The target is a bacterial histidine triad nucleotide-binding protein, from a family named for its conserved histidine motif. Its sequence is the first thing to have in view.

Target: MNDSLFTKIRKGEIPGNIVYQDELCFAIEDIAPQAPIHILIIPIKEIEKVSDTSEEDINLLGHLLHVSKKIAQDHNLDNSYRLIINNGAKAGQTVFHIHVHLLGGKSLEWHPA

The binder is an antibody Fv, with a heavy chain (HC) and a light chain (LC), each numbered sequentially from its own first residue.

Starting binder, HC then LC: VH: DVQLQESGPSLVKPSQTLSLTCSVTGDSFRSSVLSWIRKFPGNRLEYMGYVGFDGYAFYNPSLKSRISITRDTSKNQYYLDLNSVTTEDTATYYCANRRLNYWGQGTLVTVSA VL: DIVLTQSPATLSVTPGNSVSLSCRASQSINSRLHWYQQKSHESPRLLIKYASISMSGIPSRFSGSGSGTDFTLSINSVETEDFGMYFCQQSGGGLYTFGGGTKLEIK

Folding the sequences together gives this model.
């Protein structure tokens, strides 16, 4: 069994900039940021895609959004940020471990697709 | 609100271990990554490392052979141990959260024979 | 390690005038540059995060700009409480590093 890229970062096996941790999730700065603030919020539980979750994961998914809000507050982004979850390779997912993109620190134009 | 306070000896002899405690109070710090930073005479700041919620630590490579950062979640305390100190380890030592927006007041440690 | 070079080392200014403090990174750190103020006998105070985002409670006369390798902290109409040390810090690499500081002092 191989740990995901994100799990290896959490365990200190490869470099990464961890900025938040709790018992359910952690957050790292994205290596290729698309905004002044680009943070990934990642569950400790390795689930590849949102589409692979079950009802027992509902509280975990809610927690990821709650932590995203707290991190945005800590970065003085209170009311202006975007959360993105890519599900599957055709939707731009490149690491198959659920992660929420938090983007902020500039004006974000509306581009749904 | 979060409050951090460093404690420990102000004088350590060369070759001994410098041991400091960071005591943390406040609700917003319960899920945190805690850092140690030191400020040398002459105003040079050095990031020493951090310990995460799950106990995994990251250390500045320049200190990796001598440093240990640990936590006791039941006491909400974090510890810095720096082995084999020399007079060049004389500095003001701070604990801070990972984002470096909450700092302790700092404690001056002098390494002298 | 990513080296941050701050200039000038000392900046003398008459209150009411405006100043700019420079921080240059040895490699691109995108916008992952943060500014701190430290007065005598105090711990550092975070002013600006991610190059240009002011923290809550920071006076509007402080602003930050830049990306990549060149960053600036601007203080419009310096007040007497602004004198002290200013440090930049980067979070673009695995190891956080700090600049050598700029001392802002009264002329």
């Amino acid at each position: 069994m191989n740990d995901s890229l994100f799990t290896k970062i959490r365990k200190g096996e490869i470099p990464g900039n961890i900025v938040y941790q709790d018992e359910l999730c952690f957050a790292i700065e994205d290596i290729a940021p698309q905004a002044p603030i680009h943070i990934l919020i990642i569950p400790i539980k390795e689930i590849e895609k949102v589409s692979d979750t079950s009802e027992e994961d509902i509280n975990l998914l809610g927690h990821l959004l709650h932590v995203s809000k707290k991190i945005a507050q800590d970065h003085n982004l209170d009311n202006s940020y975007r959360l993105i979850i890519n599900n599957g390779a055709k939707a731009g997912q490149t690491v198959f471990h659920i992660h929420v993109h938090l983007l902020g620190g500039k004006s974000l134009e509306w581009h749904p697709a | 609100d979060v409050q951090l306070q460093e404690s420990g000896p102000s004088l350590v002899k060369p070759s001994q271990t410098l041991s400091l405690t960071c005591s943390v109070t406040g609700d917003s710090f319960r899920s945190s990554v805690l850092s140690w930073i030191r400020k040398f005479p002459g105003n040079r700041l050095e990031y020493m490392g951090y310990v995460g919620f799950d106990g995994y630590a990251f250390y500045n490579p320049s200190l990796k052979s001598r440093i240990s950062i640990t936590r006791d979640t039941s006491k909400n305390q974090y510890y810095l141990d720096l082995n084999s100190v020399t007079t060049e380890d004389t500095a003001t030592y701070y604990c801070a959260n990972r984002r470096l927006n909450y700092w302790g007041q700092g404690t001056l440690v002098t390494v002298s024979a | 390690d990513i080296v941050l070079t701050q200039s000038p080392a000392t900046l003398s200014v008459t209150p009411g005038n405006s100043v700019s403090l420079s921080c240059r990174a040895s490699q691109s750190i995108n916008s992952r540059l943060h500014w701190y103020q430290q007065k005598s006998h105090e711990s550092p105070r975070l002013l600006i995060k991610y190059a240009s985002i002011s923290m809550s409670g920071i006076p509007s006369r402080f602003s930050g700009s830049g990306s990549g390798t060149d960053f600036t902290l601007s203080i419009n109409s310096v007040e007497t409480e602004d004198f002290g040390m200013y440090f930049c810090q980067q979070s673009g690499g695995g190891l956080y590093t700090f600049g050598g500081g700029t001392k802002l002092e009264i002329k």

What does the site offer? One stretch of strand brings V19, Y20 and Q21, and another brings I37, H38 and I39. Helices supply R10, K11, K70, I71, D74 and H75, while loops supply P15, G16, N17, P33 and P36. Greasy patches therefore sit among charges of both signs.

How does the starting binder meet it? HC F53 lies against target Q21, D22 and E23, HC D54 pairs with R10, and HC R99 pairs with D74. On the other chain, LC R32 pairs with E29, and LC Y50 covers E29, P36, I37 and H75. Every structure and every outcome here is computed; nothing has been measured at the bench.

## HC Y50S/LC G94N

HC Y50, in CDR-H2, only grazes target G16 and I18. LC G94, in CDR-L3, has no steady contact at all. Would you class the HC Y50S/LC G94N mutant as affinity-enhancing, affinity-reducing or neutral toward the target?

Affinity-enhancing, by prediction, and both substitutions carry forward into the baseline. HC S50 touches nothing steadily, but LC N94 now packs against G16, and the unchanged HC S32 settles on Y20 and Q21. Perhaps asparagine helps by offering a side chain where glycine has none, though the two substitutions arrive together and can't be separated.

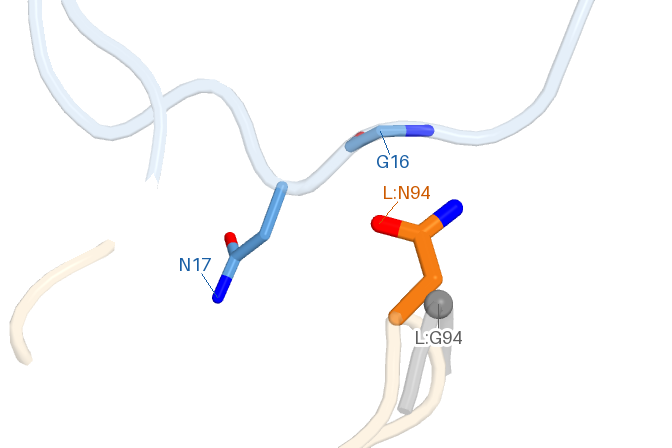
LC G94N beside target G16 and N17, with the old side chain in gray, the new one in orange and the target's residues in blue. Only one of the repeated predictions is pictured each time, with dashes for its possible hydrogen bonds; the description keeps to bonds found in a majority of the models.

## HC F29L/HC D54I/LC S54H

HC F29, in CDR-H1, packs against target Y20, K70 and I71. HC D54, in CDR-H2, forms a salt bridge with R10 and a hydrogen bond from its backbone to Q21. LC S54, in CDR-L2, reaches N76 through its own backbone. Is this triple mutant predicted to improve on the baseline?

No, it is a large step backward, and the baseline stays. The model can't settle on a trustworthy pose, so there are no new contacts to read. One likely contributor is that isoleucine has no charge to pair with R10, but three substitutions share the blame.

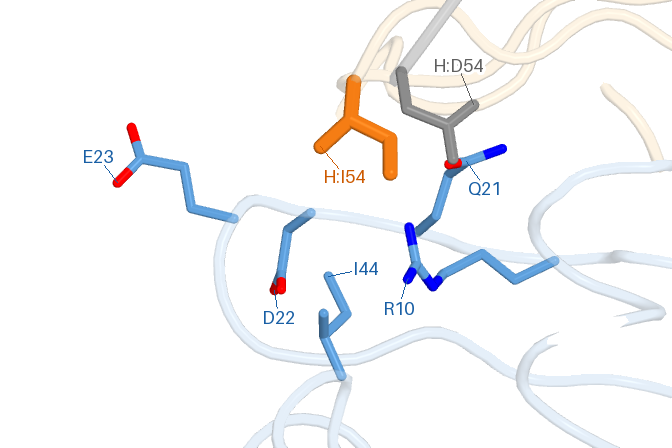
HC D54I near target R10, Q21, D22, E23 and I44.

## HC F53D/HC D54V/LC Y50H

HC F53 lies on target Q21, D22 and E23, and its backbone hydrogen-bonds to Q21. Its neighbor HC D54 holds R10. LC Y50 hydrogen-bonds to E29 and packs on E29, P36, I37 and H75. Does predicted binding get better or worse with this mutant?

Worse, most likely, and by a wide margin; the baseline is unchanged. Again the computed complex is too uncertain to give contacts. HC F53D puts a negative charge where D22 and E23 already carry two, so repulsion is a reasonable suspicion, though not an isolated cause.

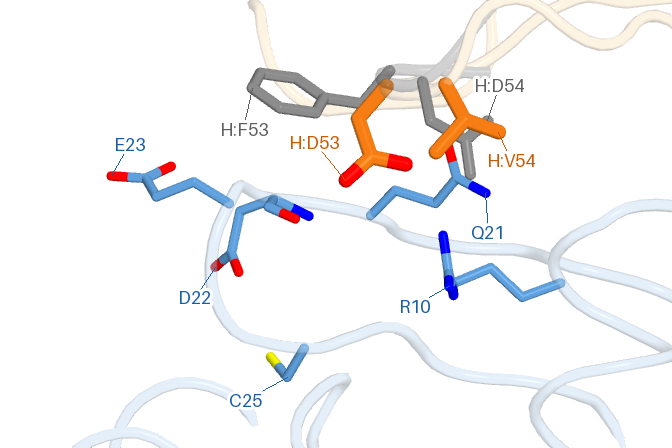
HC F53D and HC D54V, laid onto the earlier design's pose, near target R10, Q21, D22, E23 and C25.

## HC R30K/HC F53Q/LC Y50L

HC R30, in CDR-H1, forms a salt bridge with target D74. HC F53 and LC Y50 make the contacts just described. Does HC R30K/HC F53Q/LC Y50L weaken or strengthen predicted binding?

It weakens it, severely, so the baseline holds. No reliable arrangement emerges for the three new side chains. Lysine keeps the positive charge, so loss of charge can't be the explanation at HC position 30. The loss of two aromatic rings, at HC F53 and LC Y50, may matter more.

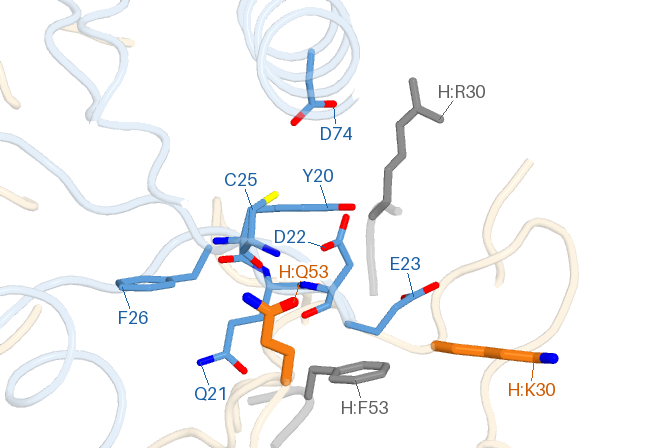
HC F53Q and HC R30K, laid onto the earlier design's pose, near target Y20, Q21, D22, E23, C25, F26 and D74.

## HC G52V/HC R98K/LC Y50I

HC G52, in CDR-H2, brushes target Q21. HC R98, in CDR-H3, hydrogen-bonds to N17 and packs on V19. LC Y50 still spans E29, P36, I37 and H75. Tell me plainly: does this mutant help or harm the predicted binding?

It harms it, and the baseline stays. This time the pose is readable. HC V52 gains packing on I18 and Q21, and HC K98 keeps both of the arginine's contacts, but LC I50 retains only P36. Isoleucine can't replace tyrosine's hydrogen bond to E29, which probably contributes to the loss.

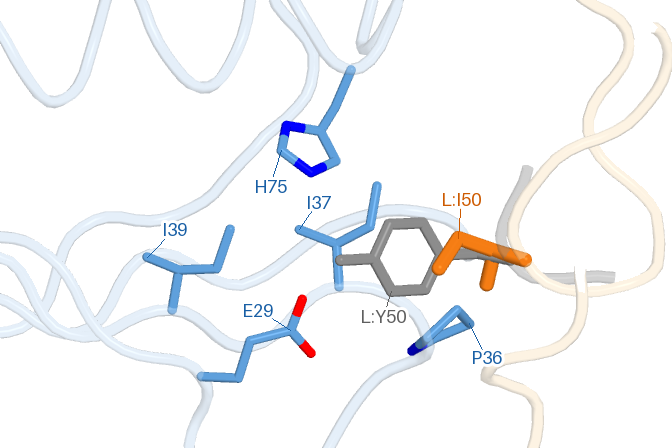
LC Y50I near target E29, P36, I37, I39 and H75.

## HC V33I/LC S31N

HC V33, in CDR-H1, packs on target Y20. LC S31, in CDR-L1, packs on P36. Is this pair of substitutions favourable or unfavourable for binding?

Neither; the prediction is about level, and the baseline is kept. Yet the contacts do move. HC I33 spreads over I18, V19, Y20 and Q21, and the LC N31 side chain hydrogen-bonds to the backbone of P36. Meanwhile HC S32 loses its packing on Q21, and HC D54 loses its backbone hydrogen bond there. Gains and losses may simply offset.

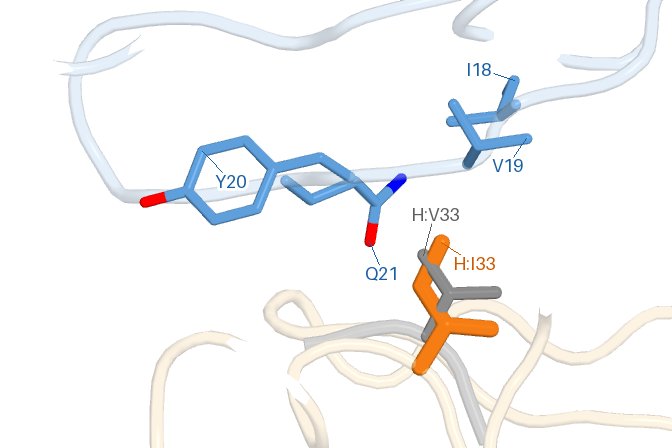
HC V33I near target I18, V19, Y20 and Q21.

## HC F29Y/HC V33N

HC F29 rests on target Y20, K70 and I71, and HC V33 rests on Y20. Both side chains are apolar. Is HC F29Y/HC V33N affinity-enhancing, affinity-reducing or neutral?

Affinity-reducing, by prediction, and strongly so; the baseline stands. The modelled complex loses its definition, leaving no contacts to compare. Both substitutions add polarity where the baseline is apolar, a plausible source of trouble, but which one matters more is unknown.

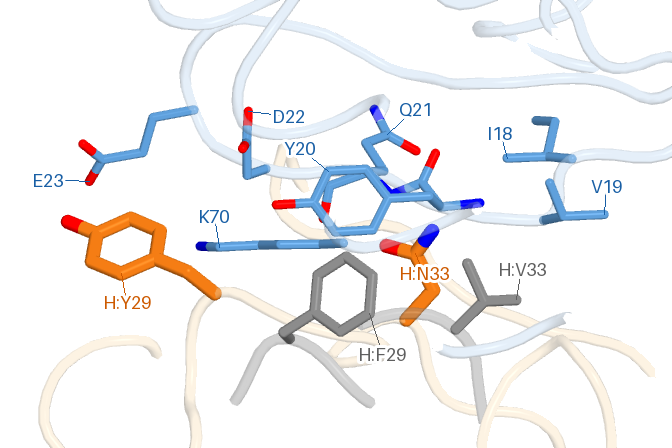
HC F29Y and HC V33N near target I18, V19, Y20, Q21, D22, E23 and K70.

## HC R30Q/LC S91D

HC R30 pairs with target D74. LC S91, in CDR-L3, only skims N17 and E29. Could this mutant be a predicted improvement on the baseline?

No, it is a steep step backward, and neither substitution is kept. The model offers no dependable view of the new interface. Glutamine is uncharged and can't form the salt bridge to D74, which may explain part of the drop; LC S91D could account for some of it too.

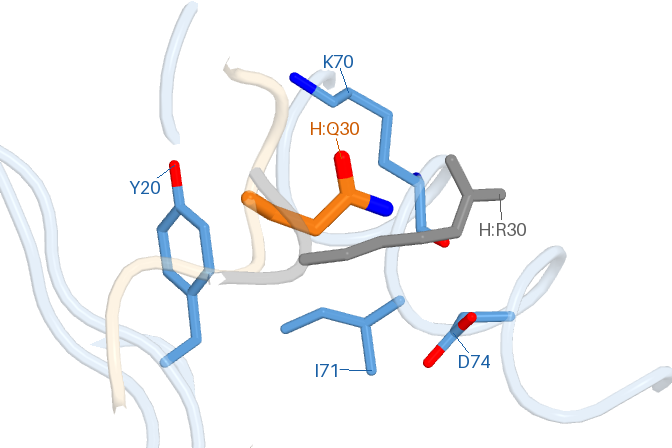
HC R30Q, laid onto the earlier design's pose, near target Y20, K70, I71 and D74.

## HC S32N/HC Y102K/LC Y96D

HC S32 packs on target Y20 and Q21, and its side chain hydrogen-bonds to the backbone of Q21. HC Y102, in CDR-H3, grazes D74. LC Y96, in CDR-L3, hydrogen-bonds to N17 and packs on it. Better or worse with this mutant?

Worse, most likely, so the baseline remains. HC N32 keeps its hold on Q21 but gives up Y20, HC K102 finds no steady partner, and LC D96 merely skims N17. Aspartate is smaller than tyrosine and has no ring to lay on N17, which probably hurts, though all three substitutions are in play.

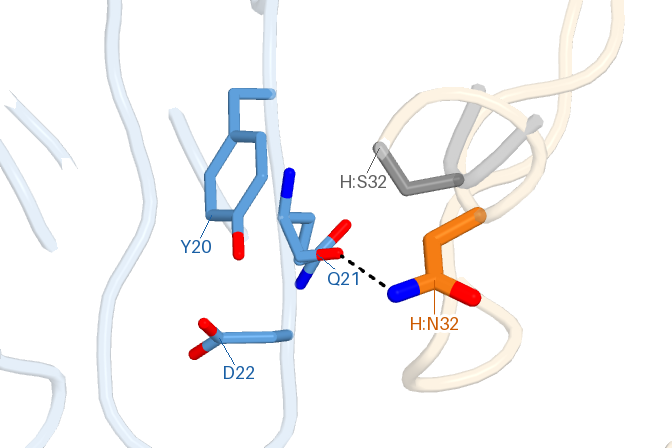
HC S32N near target Y20, Q21 and D22.

## HC S32Y/HC D54M

The same HC S32 comes up again, now beside HC D54, with its salt bridge to target R10 and its backbone hydrogen bond to Q21. Does HC S32Y/HC D54M weaken or strengthen predicted binding?

It weakens it, by a large amount, and the baseline is untouched. Where the new side chains would sit can't be said with confidence. Methionine, like the isoleucine and valine tried at HC position 54, lacks the charge that pairs with R10. The much bulkier tyrosine at position 32 may be equally to blame.

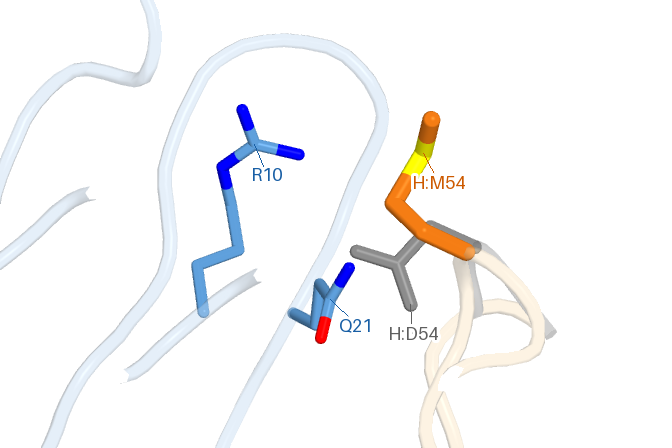
HC D54M near target R10 and Q21.

## LC N30D/LC S91A

LC N30, in CDR-L1, packs on target P33, while LC S91 skims N17 and E29. Both changes are small. Do they help or harm the predicted binding?

They harm it, and the baseline stays as it is. LC D30 still packs on P33, and LC A91 still skims N17. The contacts don't explain the loss, and it is better to say so than to invent a cause.

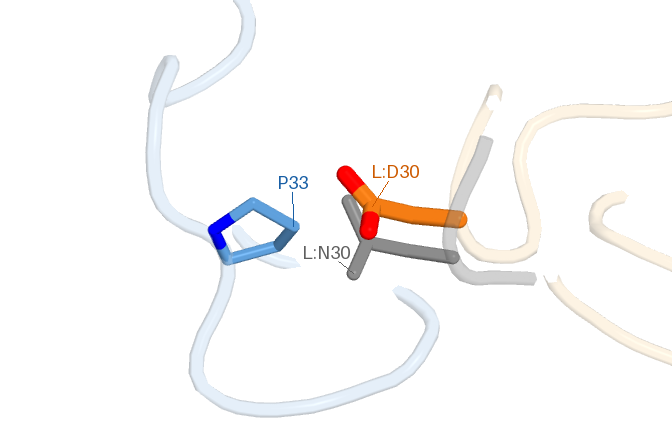
LC N30D beside target P33.

## HC F29I/LC S31K

HC F29 covers target Y20, K70 and I71; LC S31 packs on P36. Is exchanging them for isoleucine and lysine favourable or unfavourable?

Unfavourable, the prediction says, so the baseline is retained. LC K31 still packs on P36, but HC I29 has no steady contact left. Nearby, HC S32 loses Y20, and HC N101 loses its hydrogen bond to D74. Isoleucine is smaller than phenylalanine and has no ring, so it probably fills this spot poorly.

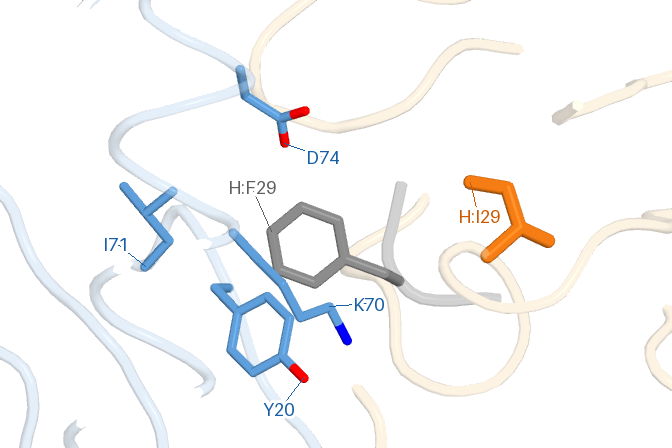
HC F29I near target Y20, K70, I71 and D74.

## HC N101T/LC Y96R

HC N101, in CDR-H3, hydrogen-bonds to target D74. LC Y96 hydrogen-bonds to N17 and packs on it. How would you class this mutant: affinity-enhancing, affinity-reducing or neutral?

Affinity-reducing, by prediction, and heavily; nothing carries forward. The model leaves the new interface unresolved. Arginine, like the aspartate tried earlier at LC position 96, lacks tyrosine's aromatic ring. That may count against it, but HC N101T is an equally open suspect.

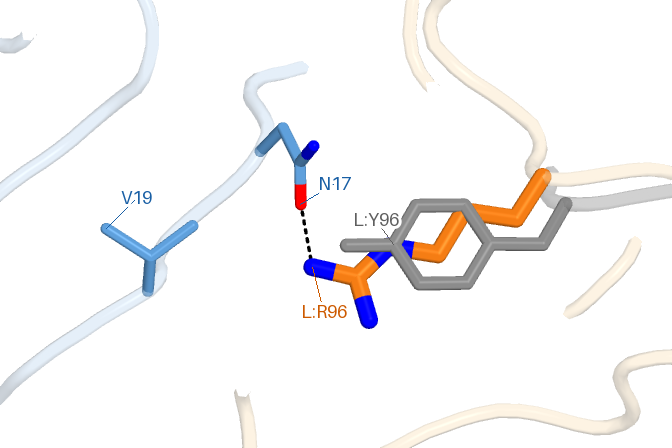
LC Y96R near target N17 and V19.

## HC V33I/LC S31N/LC G92L

Here is a familiar pair with one addition. HC V33 packs on target Y20, LC S31 packs on P36, and LC G92, in CDR-L3, has no steady contact. With respect to the target, is this triple mutant predicted to improve on the baseline?

Yes, an improvement, and all three substitutions join the baseline. HC I33 again covers I18 through Q21, and LC N31 again hydrogen-bonds to the backbone of P36. That pair alone looks neutral, so LC G92L appears to make the difference. Yet L92 only brushes N17, so the contacts don't show how.

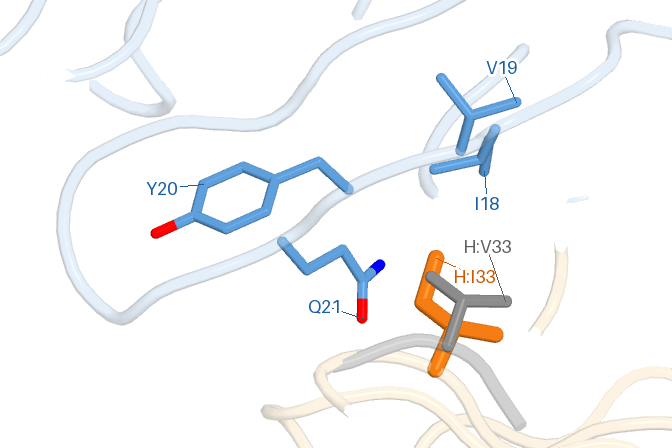
HC V33I near target I18, V19, Y20 and Q21.

## LC S56N/LC G93L

LC S56, in CDR-L2, grazes target N76. LC G93, in CDR-L3, grazes G16 and N17. Does predicted binding get better or worse when both are replaced?

Better, most likely, and both substitutions are carried forward. LC N56 now hydrogen-bonds to N76, and LC L93 packs on P15. HC R99 also gains a hydrogen bond to the backbone of D74. Larger side chains probably turn grazing contacts into firmer ones, though the two effects aren't separated.

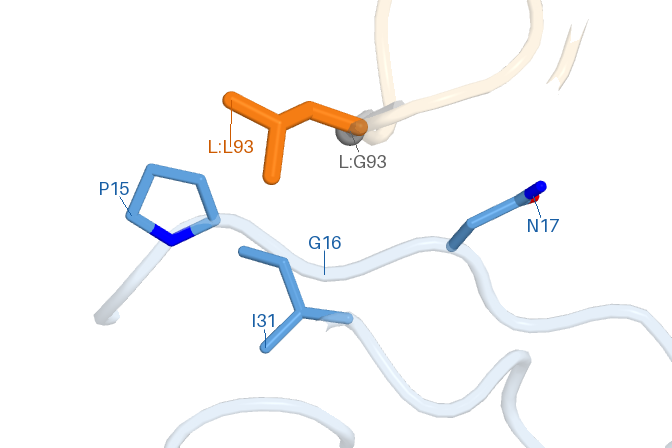
LC G93L near target P15, G16, N17 and I31.

## HC I33V/LC N94G

Now two earlier substitutions are reversed. In the current baseline, HC I33 packs on target I18, V19, Y20 and Q21, and LC N94 shares a backbone-to-backbone hydrogen bond with G16. Does undoing both weaken or strengthen binding?

Neither; it is predicted to hold about steady, and the baseline keeps I33 and N94. HC V33 falls back to Y20 alone, and LC G94 only grazes G16 and N17. LC L93 takes over the backbone hydrogen bond to G16 but leaves P15. That rearrangement may compensate for what is lost.

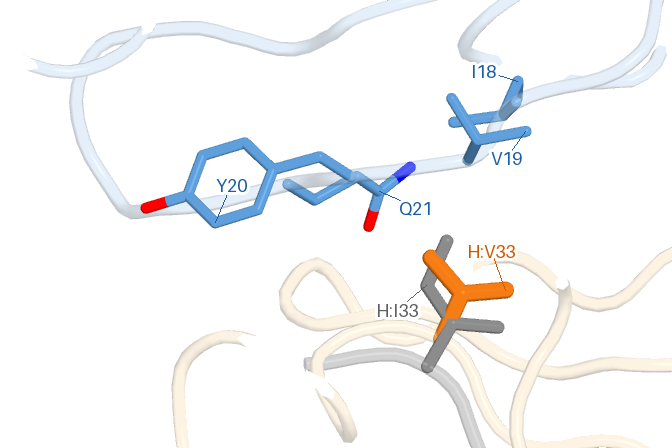
HC I33V near target I18, V19, Y20 and Q21.

## HC D54F/HC Y56S

HC D54 now only grazes target R10 and Q21, while HC Y56, also in CDR-H2, packs on K11 and G12. Does this mutant help or harm the predicted binding?

It harms it, and the baseline stands. HC F54 packs on E23, and LC N94 gains a hydrogen bond to the backbone of I18, but HC S56 merely skims Q21. Serine is too small to replace tyrosine's broad contact with K11 and G12, a likely part of the loss.

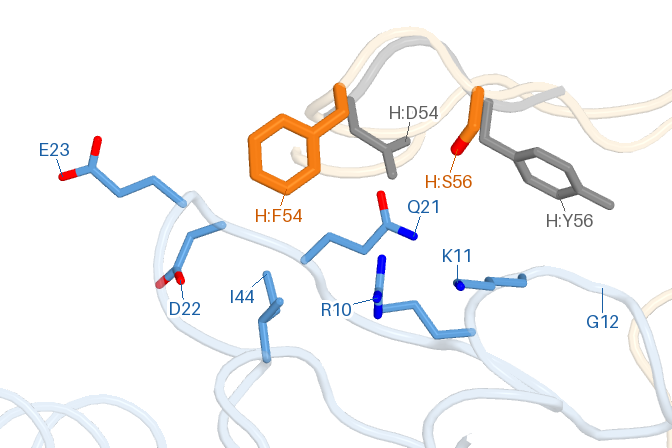
HC D54F and HC Y56S near target R10, K11, G12, Q21, D22, E23 and I44.

## The best design

Which design is left standing? It is the baseline that took in LC S56N/LC G93L, and it is predicted to bind far better than the start. It carries HC V33I and Y50S, with LC S31N, S56N, G92L, G93L and G94N.

Best design, HC then LC: VH: DVQLQESGPSLVKPSQTLSLTCSVTGDSFRSSILSWIRKFPGNRLEYMGSVGFDGYAFYNPSLKSRISITRDTSKNQYYLDLNSVTTEDTATYYCANRRLNYWGQGTLVTVSA VL: DIVLTQSPATLSVTPGNSVSLSCRASQSINNRLHWYQQKSHESPRLLIKYASISMNGIPSRFSGSGSGTDFTLSINSVETEDFGMYFCQQSLLNLYTFGGGTKLEIK

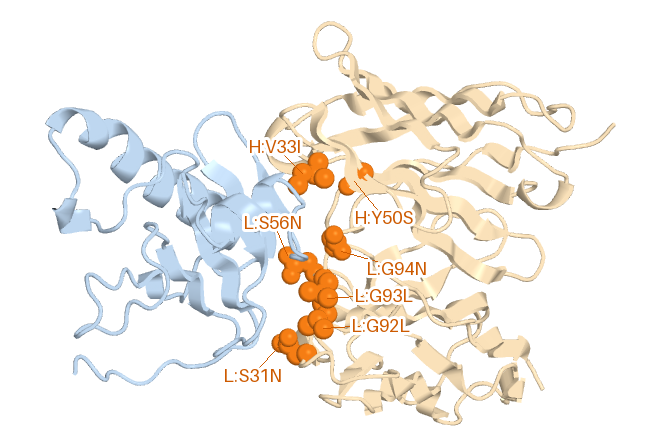
The whole final complex, with the target in pale blue, the binder in pale orange and the side chains that differ from the start as orange spheres.

## What this target wants from a binder

Where does the interface rest? On the HC side, the predictions favor phenylalanine at 29, against target Y20, K70 and I71; leucine, tyrosine and isoleucine all appear in losing mutants. They also favor phenylalanine at 53, against Q21, D22 and E23, where aspartate and glutamine do no better. At 33, valine and isoleucine look interchangeable, while asparagine appears only in a heavy loss.

Which charges deserve keeping? Arginine at HC 30 and 99 faces D74, and neither lysine nor glutamine at 30 appears in a successful mutant. Aspartate at HC 54 is worth holding near R10, since four uncharged replacements all lose. Small serine suits HC 32 better than asparagine or tyrosine, as far as paired tests can tell.

And the LC? Tyrosine is favored at 50, where histidine, leucine and isoleucine all accompany losses, and at 96, beside N17, where aspartate and arginine do. Asparagine at 56 and leucine at 92 and 93 come with gains, the clearest case being 92, even though its contacts are slight. Asparagine at 94 arrives with a gain, but reversing it alongside HC I33V costs nothing visible.

What should be avoided? Trading away the aromatic anchors, dropping the charges that face R10 and D74, or adding negative charge beside D22 and E23. Most of these substitutions were tested in company, so treat each lesson as a predicted preference rather than a proven rule.